A tryptophan sat in the middle of this site, its broad ring flanked by nonpolar helical side chains, with charged residues farther out. It belonged to the target, a glutathione binding-like protein from Paraburkholderia, whose sequence here may cover just one domain. Every structure and binding effect described below was predicted by computation, not measured.

Target sequence: MRRRKPERFPPRQDRRAPFICDEQTHAEVRERARDTIAVSFTDIERKLGDGREYAALSGYSIADPMLLVLYRWGLRIDMPMQTGYPAWTALARRILSRPAVQRALNSEGLEFHV

Starting design, a 64-residue minibinder: MSEIKELEKFPEKTFDEEVKYYAKKFKKMMKAFKILDKDSKGLSDDFKTAEKLMKEAFKEIKNN

The tryptophan was the target's W73. The binder met it with F26, M30 and F33 from its second helix and L43, D46 and F47 from its third. The second helix also ran along the target's I37, F41 and L70, while the third crossed P65 and V69. Each trial made one or two replacements in the template, the best design so far, and was compared with it.

## Trial 1: A57K

A57K left predicted binding about the same. Near the end of the binder's third helix, alanine had rested against the target's Y60 and I62, and lysine kept only I62. The added charge found no partner, and the replacement was not kept.

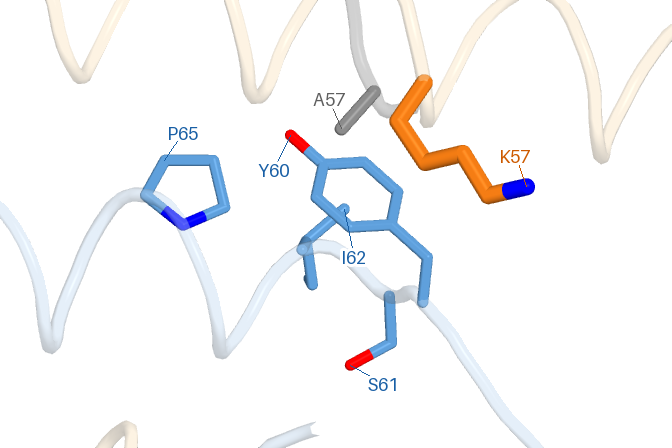
A57K beside the target's Y60, I62 and P65, with the old side chain in gray, the new one in orange and target residues in blue. Throughout, dashed lines are the polar contacts of just the one model drawn; the text goes by what most predictions agree on, which may be fewer bonds.

## Trial 2: Y22V+L53V

Y22V+L53V made little difference to predicted binding. In the second helix, valine gave up tyrosine's contact with the target's K47 and its hydrogen bond to the A55 backbone, but kept A63 and L67 and added M66. In the third, V53 retained the target's A104 while losing P65 and V101. New contacts elsewhere, including a hydrogen bond from the binder's Y21 to the target's D43, may have compensated. The template stood.

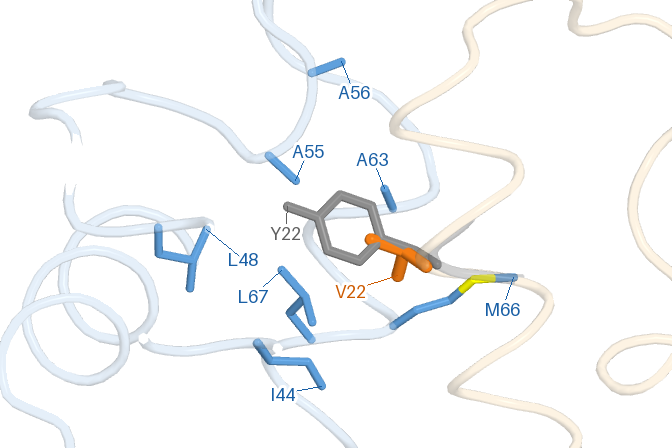
Y22V with the target's A55, A63, M66 and L67.

## Trial 3: T49A+A50L

T49A+A50L was predicted to strengthen binding. At position 50 in the third helix, alanine had reached only the target's V69, whereas leucine spread across P65, M66 and V69. Next door, A49 kept threonine's contact with the target's L110 and added E108. A larger nonpolar side chain covering a nonpolar patch was a plausible explanation, though neither replacement was tested alone. Both entered the template.

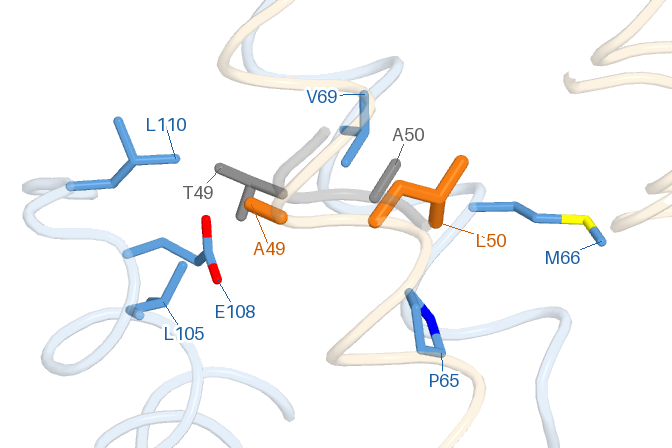
A50L and T49A near the target's P65, M66, V69, E108 and L110.

## Trial 4: E18R+M30W

E18R+M30W gave a poorer predicted binder. Early in the second helix, E18 had formed salt bridges with the target's K47 and R52 and a hydrogen bond to the L57 backbone. Arginine lost all three and brought a positive charge to an already positive neighborhood. W30, despite its bulk, touched only the target's W73, as methionine had. Charge repulsion or crowding could have been responsible, and both replacements were dropped.

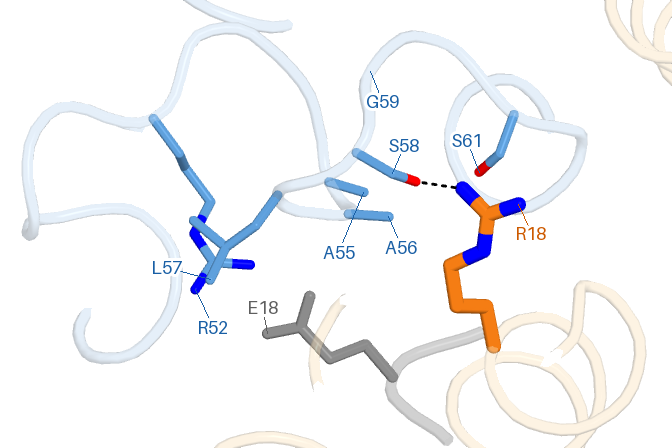
E18R near the target's R52, A56 and L57.

## Trial 5: A32I+M54Y

Predicted binding weakened with A32I+M54Y. In the second helix, isoleucine added the target's T36 to alanine's contacts with A33 and I37, but the binder's nearby K28 lost T36, and its I35 lost V29 and R30. In the third helix, tyrosine kept methionine's contact with the target's I62 and lost P65. Either larger side chain may have disturbed a close fit, and neither was retained.

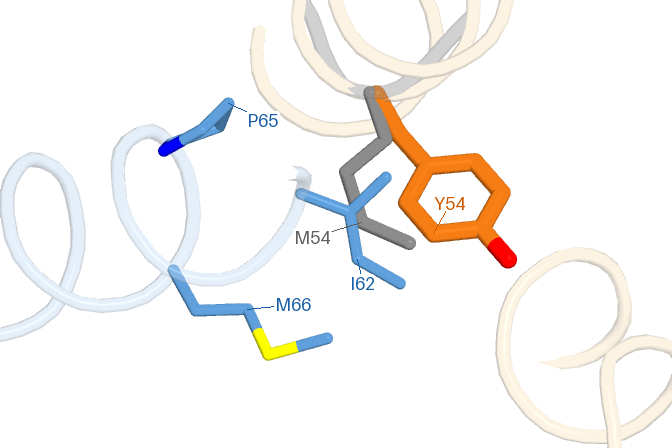
M54Y beside the target's I62, P65 and M66.

## Trial 6: F26I+M29R

F26I+M29R was predicted to weaken binding. Both positions lay mid-way along the second helix. Isoleucine kept phenylalanine's contacts with the target's M66, L70 and W73 but lost V69. Arginine gave up methionine's packing against the target's F41 and L70, forming hydrogen bonds to S40 and the T36 backbone instead. Those bonds probably did not repay the lost nonpolar cover, and the pair was set aside.

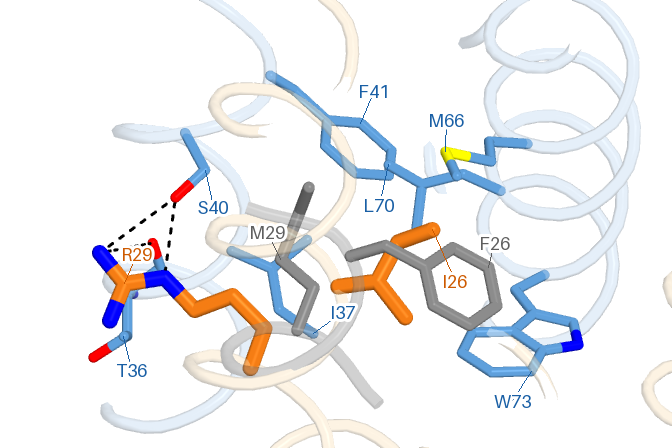
M29R and F26I with the target's T36, S40, F41, M66, L70 and W73.

## Trial 7: P11Q+L50P

The design carrying P11Q+L50P was a poorer predicted binder. In a binder loop, P11 had made no lasting contact, and glutamine only grazed the target's I62. P50 touched the target's V69 and W73 but surrendered leucine's hold on P65 and M66. Proline also lacks the backbone hydrogen that a helix uses for bonding, which made L50P the likelier cause. The template was unchanged.

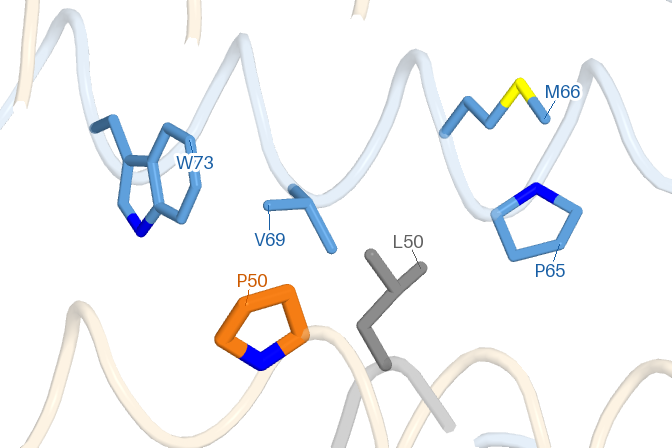
L50P near the target's P65, M66, V69 and W73.

## Trial 8: E18M+K52H

With E18M+K52H, predicted binding held roughly steady. Methionine lost glutamate's salt bridges to the target's K47 and R52 and its bond to the L57 backbone, keeping only A56. In the third helix, histidine preserved lysine's hydrogen bond to the target's S107 and added one to E108. Either that gain offset the loss, or the salt bridges were worth less than they looked. Losing them therefore seemed an incomplete explanation for trial 4. Neither replacement was adopted.

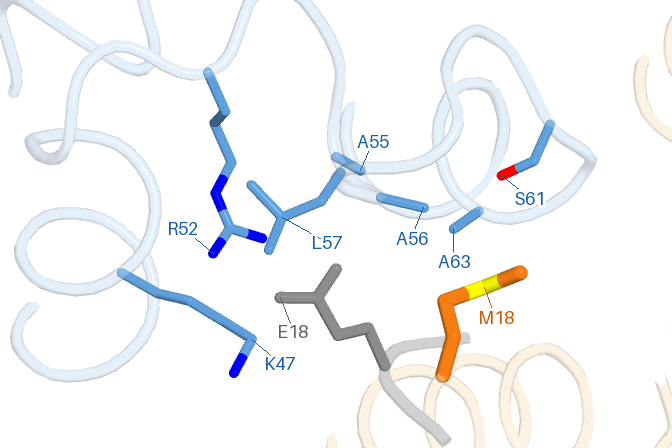
E18M with the target's K47, R52, A56 and L57.

## Trial 9: D45K

D45K had no clear effect on predicted binding. Early in the third helix, aspartate had merely brushed the target's L110, and lysine made no lasting contact. Reversing a charge probably mattered little with no partner in reach. The template kept D45.

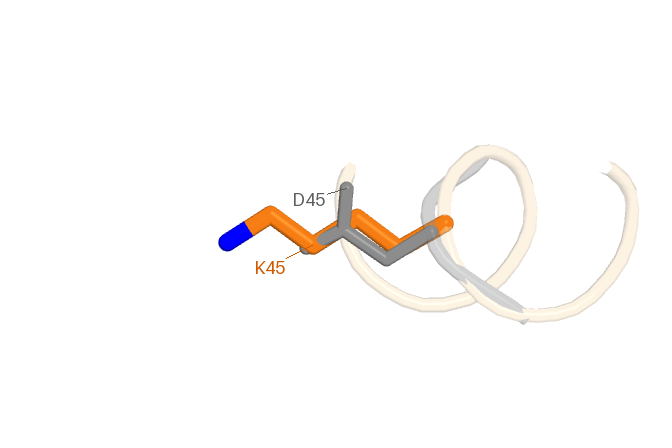
D45K, with no target residue close enough to be drawn.

## Trial 10: E60T

E60T neither strengthened nor weakened predicted binding appreciably. Near the end of the third helix, glutamate had leaned on the target's Y60 and formed a salt bridge with R98, while threonine hardly reached R98. Salt bridges at an interface's edge compete with water and often add little, and a new one between the binder's D46 and the target's R76 may also have compensated. E60 stayed.

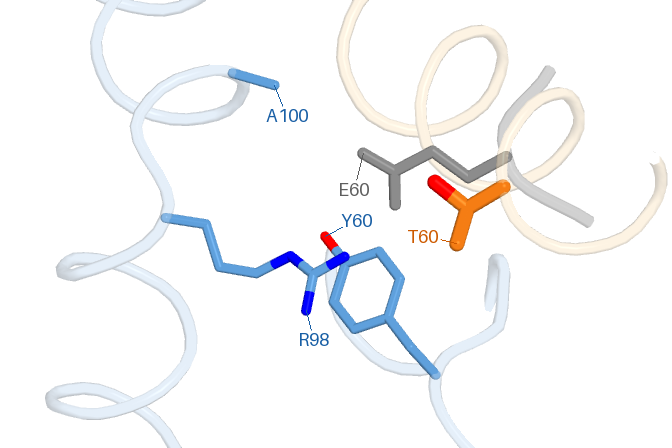
E60T near the target's Y60 and R98.

## Trial 11: L36V+D45P

L36V+D45P was predicted to weaken binding. At the end of the second helix, valine kept leucine's contacts with the target's A33, R34 and I77 but lost R30. P45 skimmed the target's L110, much as aspartate had. These small contact changes could not separate the effect of a shorter side chain from that of a proline in the third helix. The pair was not carried forward.

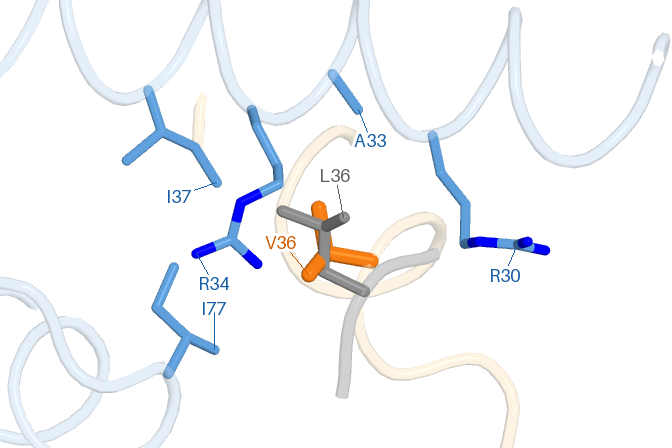
L36V with the target's R30, A33, R34, I37 and I77.

## Trial 12: L36V

On its own, L36V made a better predicted binder. Valine again lost the target's R30 and kept A33, R34 and I77, but this time it also touched I37. Its compact shape may have suited the space beside the two target isoleucines. The comparison also pointed to D45P as the liability in trial 11, presumably through its backbone, since lysine had been tolerated there. V36 joined the template.

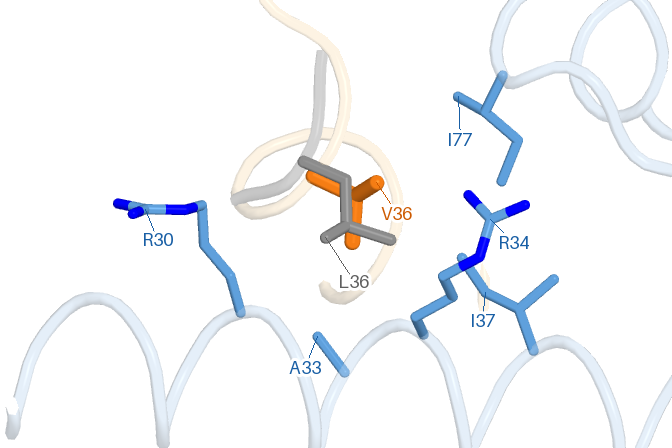
L36V among the target's R30, A33, R34, I37 and I77.

## Trial 13: V19D+I61K

Binding was predicted to strengthen with V19D+I61K. Early in the second helix, aspartate kept valine's contact with the target's I62 and added a hydrogen bond to S61. At the end of the third helix, lysine kept isoleucine's contact with the target's S61 and added a hydrogen bond to S58. Polar side chains seemed to suit this serine-bearing loop better than nonpolar ones, though their separate contributions were unknown. Both were carried forward.

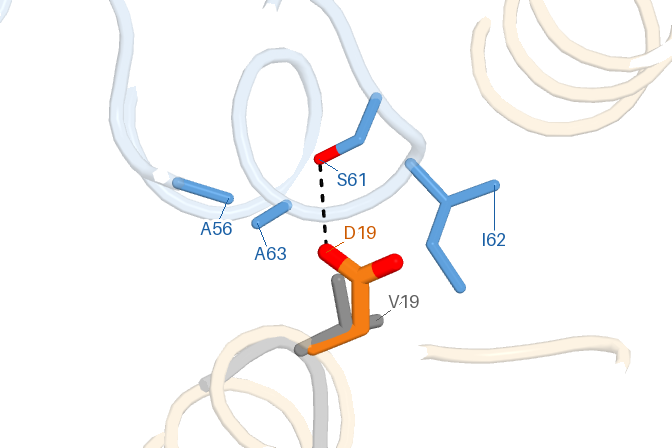
V19D beside the target's S61, I62 and A63.

## Trial 14: Y22T+V36I

Y22T+V36I produced a poorer predicted binder. Threonine lost tyrosine's contacts with the target's K47 and A55 and lay against A63, M66 and L67, while I36 lost valine's contact with the target's I37. Valine at position 22 had made the same contacts as threonine in trial 2, so losing the ring did not by itself explain the result. A hydroxyl in nonpolar surroundings, or renewed bulk at position 36, might have done so. Both were discarded.

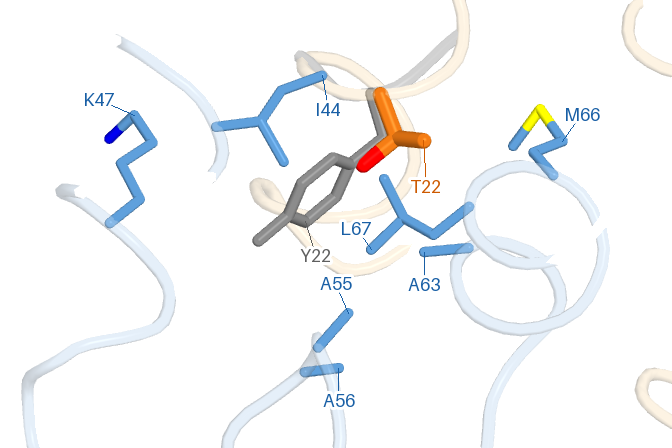
Y22T with the target's K47, A55, A63, M66 and L67.

## Trial 15: F33M

F33M was predicted to weaken binding. From the second helix, phenylalanine had nestled among the target's I37, F41, L70, W73, G74 and I77. Methionine no longer reached L70 or G74. A flat, rigid ring probably filled this hollow better than a slender, flexible chain, and F33 remained.

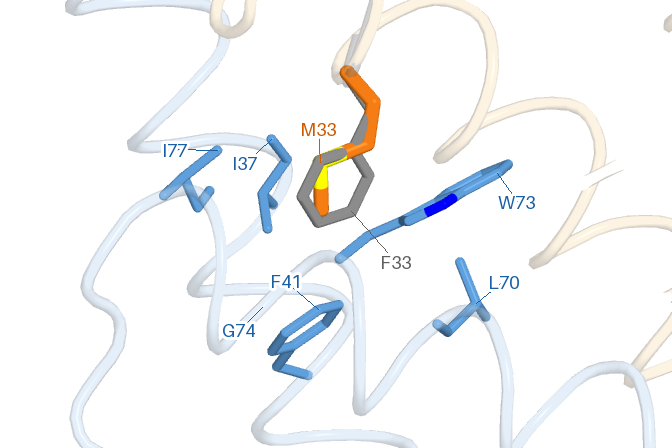
F33M among the target's I37, F41, L70, W73, G74 and I77.

## Trial 16: E60D

E60D yielded a poorer predicted binder. The shorter aspartate kept glutamate's salt bridge to the target's R98, so the contacts did not explain the result, especially as threonine had been tolerated without that bridge in an earlier template. E60 was retained.

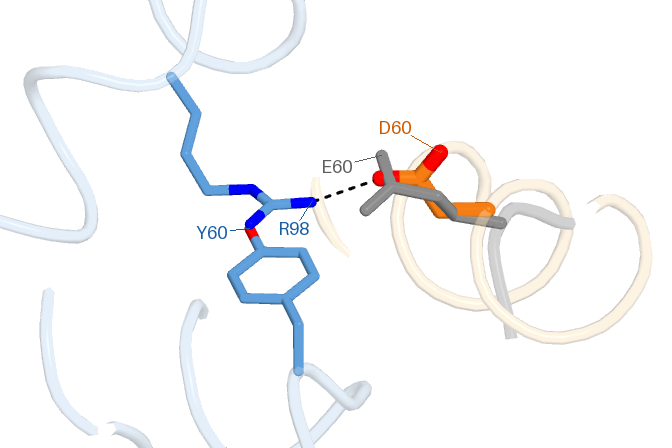
E60D near the target's Y60 and R98.

## What the target wants from a binder

The best design overall carried V19D+L36V+T49A+A50L+I61K and was a far better predicted binder than the starting design, with a confidently modelled interface.

Final design: MSEIKELEKFPEKTFDEEDKYYAKKFKKMMKAFKIVDKDSKGLSDDFKALEKLMKEAFKEKKNN

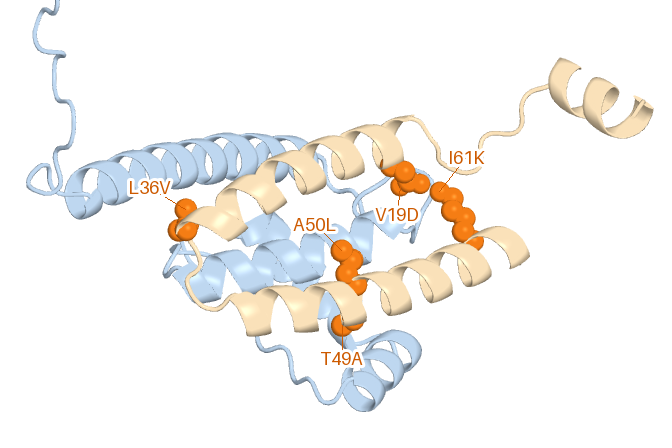
The whole final complex, with the target in pale blue, the binder in pale orange and the side chains that differ from the start as orange spheres.

The predictions favored a nonpolar center around the target's W73 and L70, carried by the binder's F26, M29 and F33. The clearest evidence was for the aromatic ring at position 33, since the other two were only replaced together. Size had to match the location: compact valine at binder position 36 beside the target's I37 and I77, and leucine at 50, introduced with alanine at 49, across the target's P65, M66 and V69.

At the rim, the predictions favored hydrogen-bonding side chains at binder positions 19 and 61, facing the target's S61 and S58. The salt bridges from the binder's E18 and E60 appeared negotiable, although aspartate at 60 fared worse. The predictions argued against proline in the third helix and, less firmly because these came in pairs, against arginine at binder positions 18 or 29, extra bulk at 30, 32 or 54, and threonine at 22.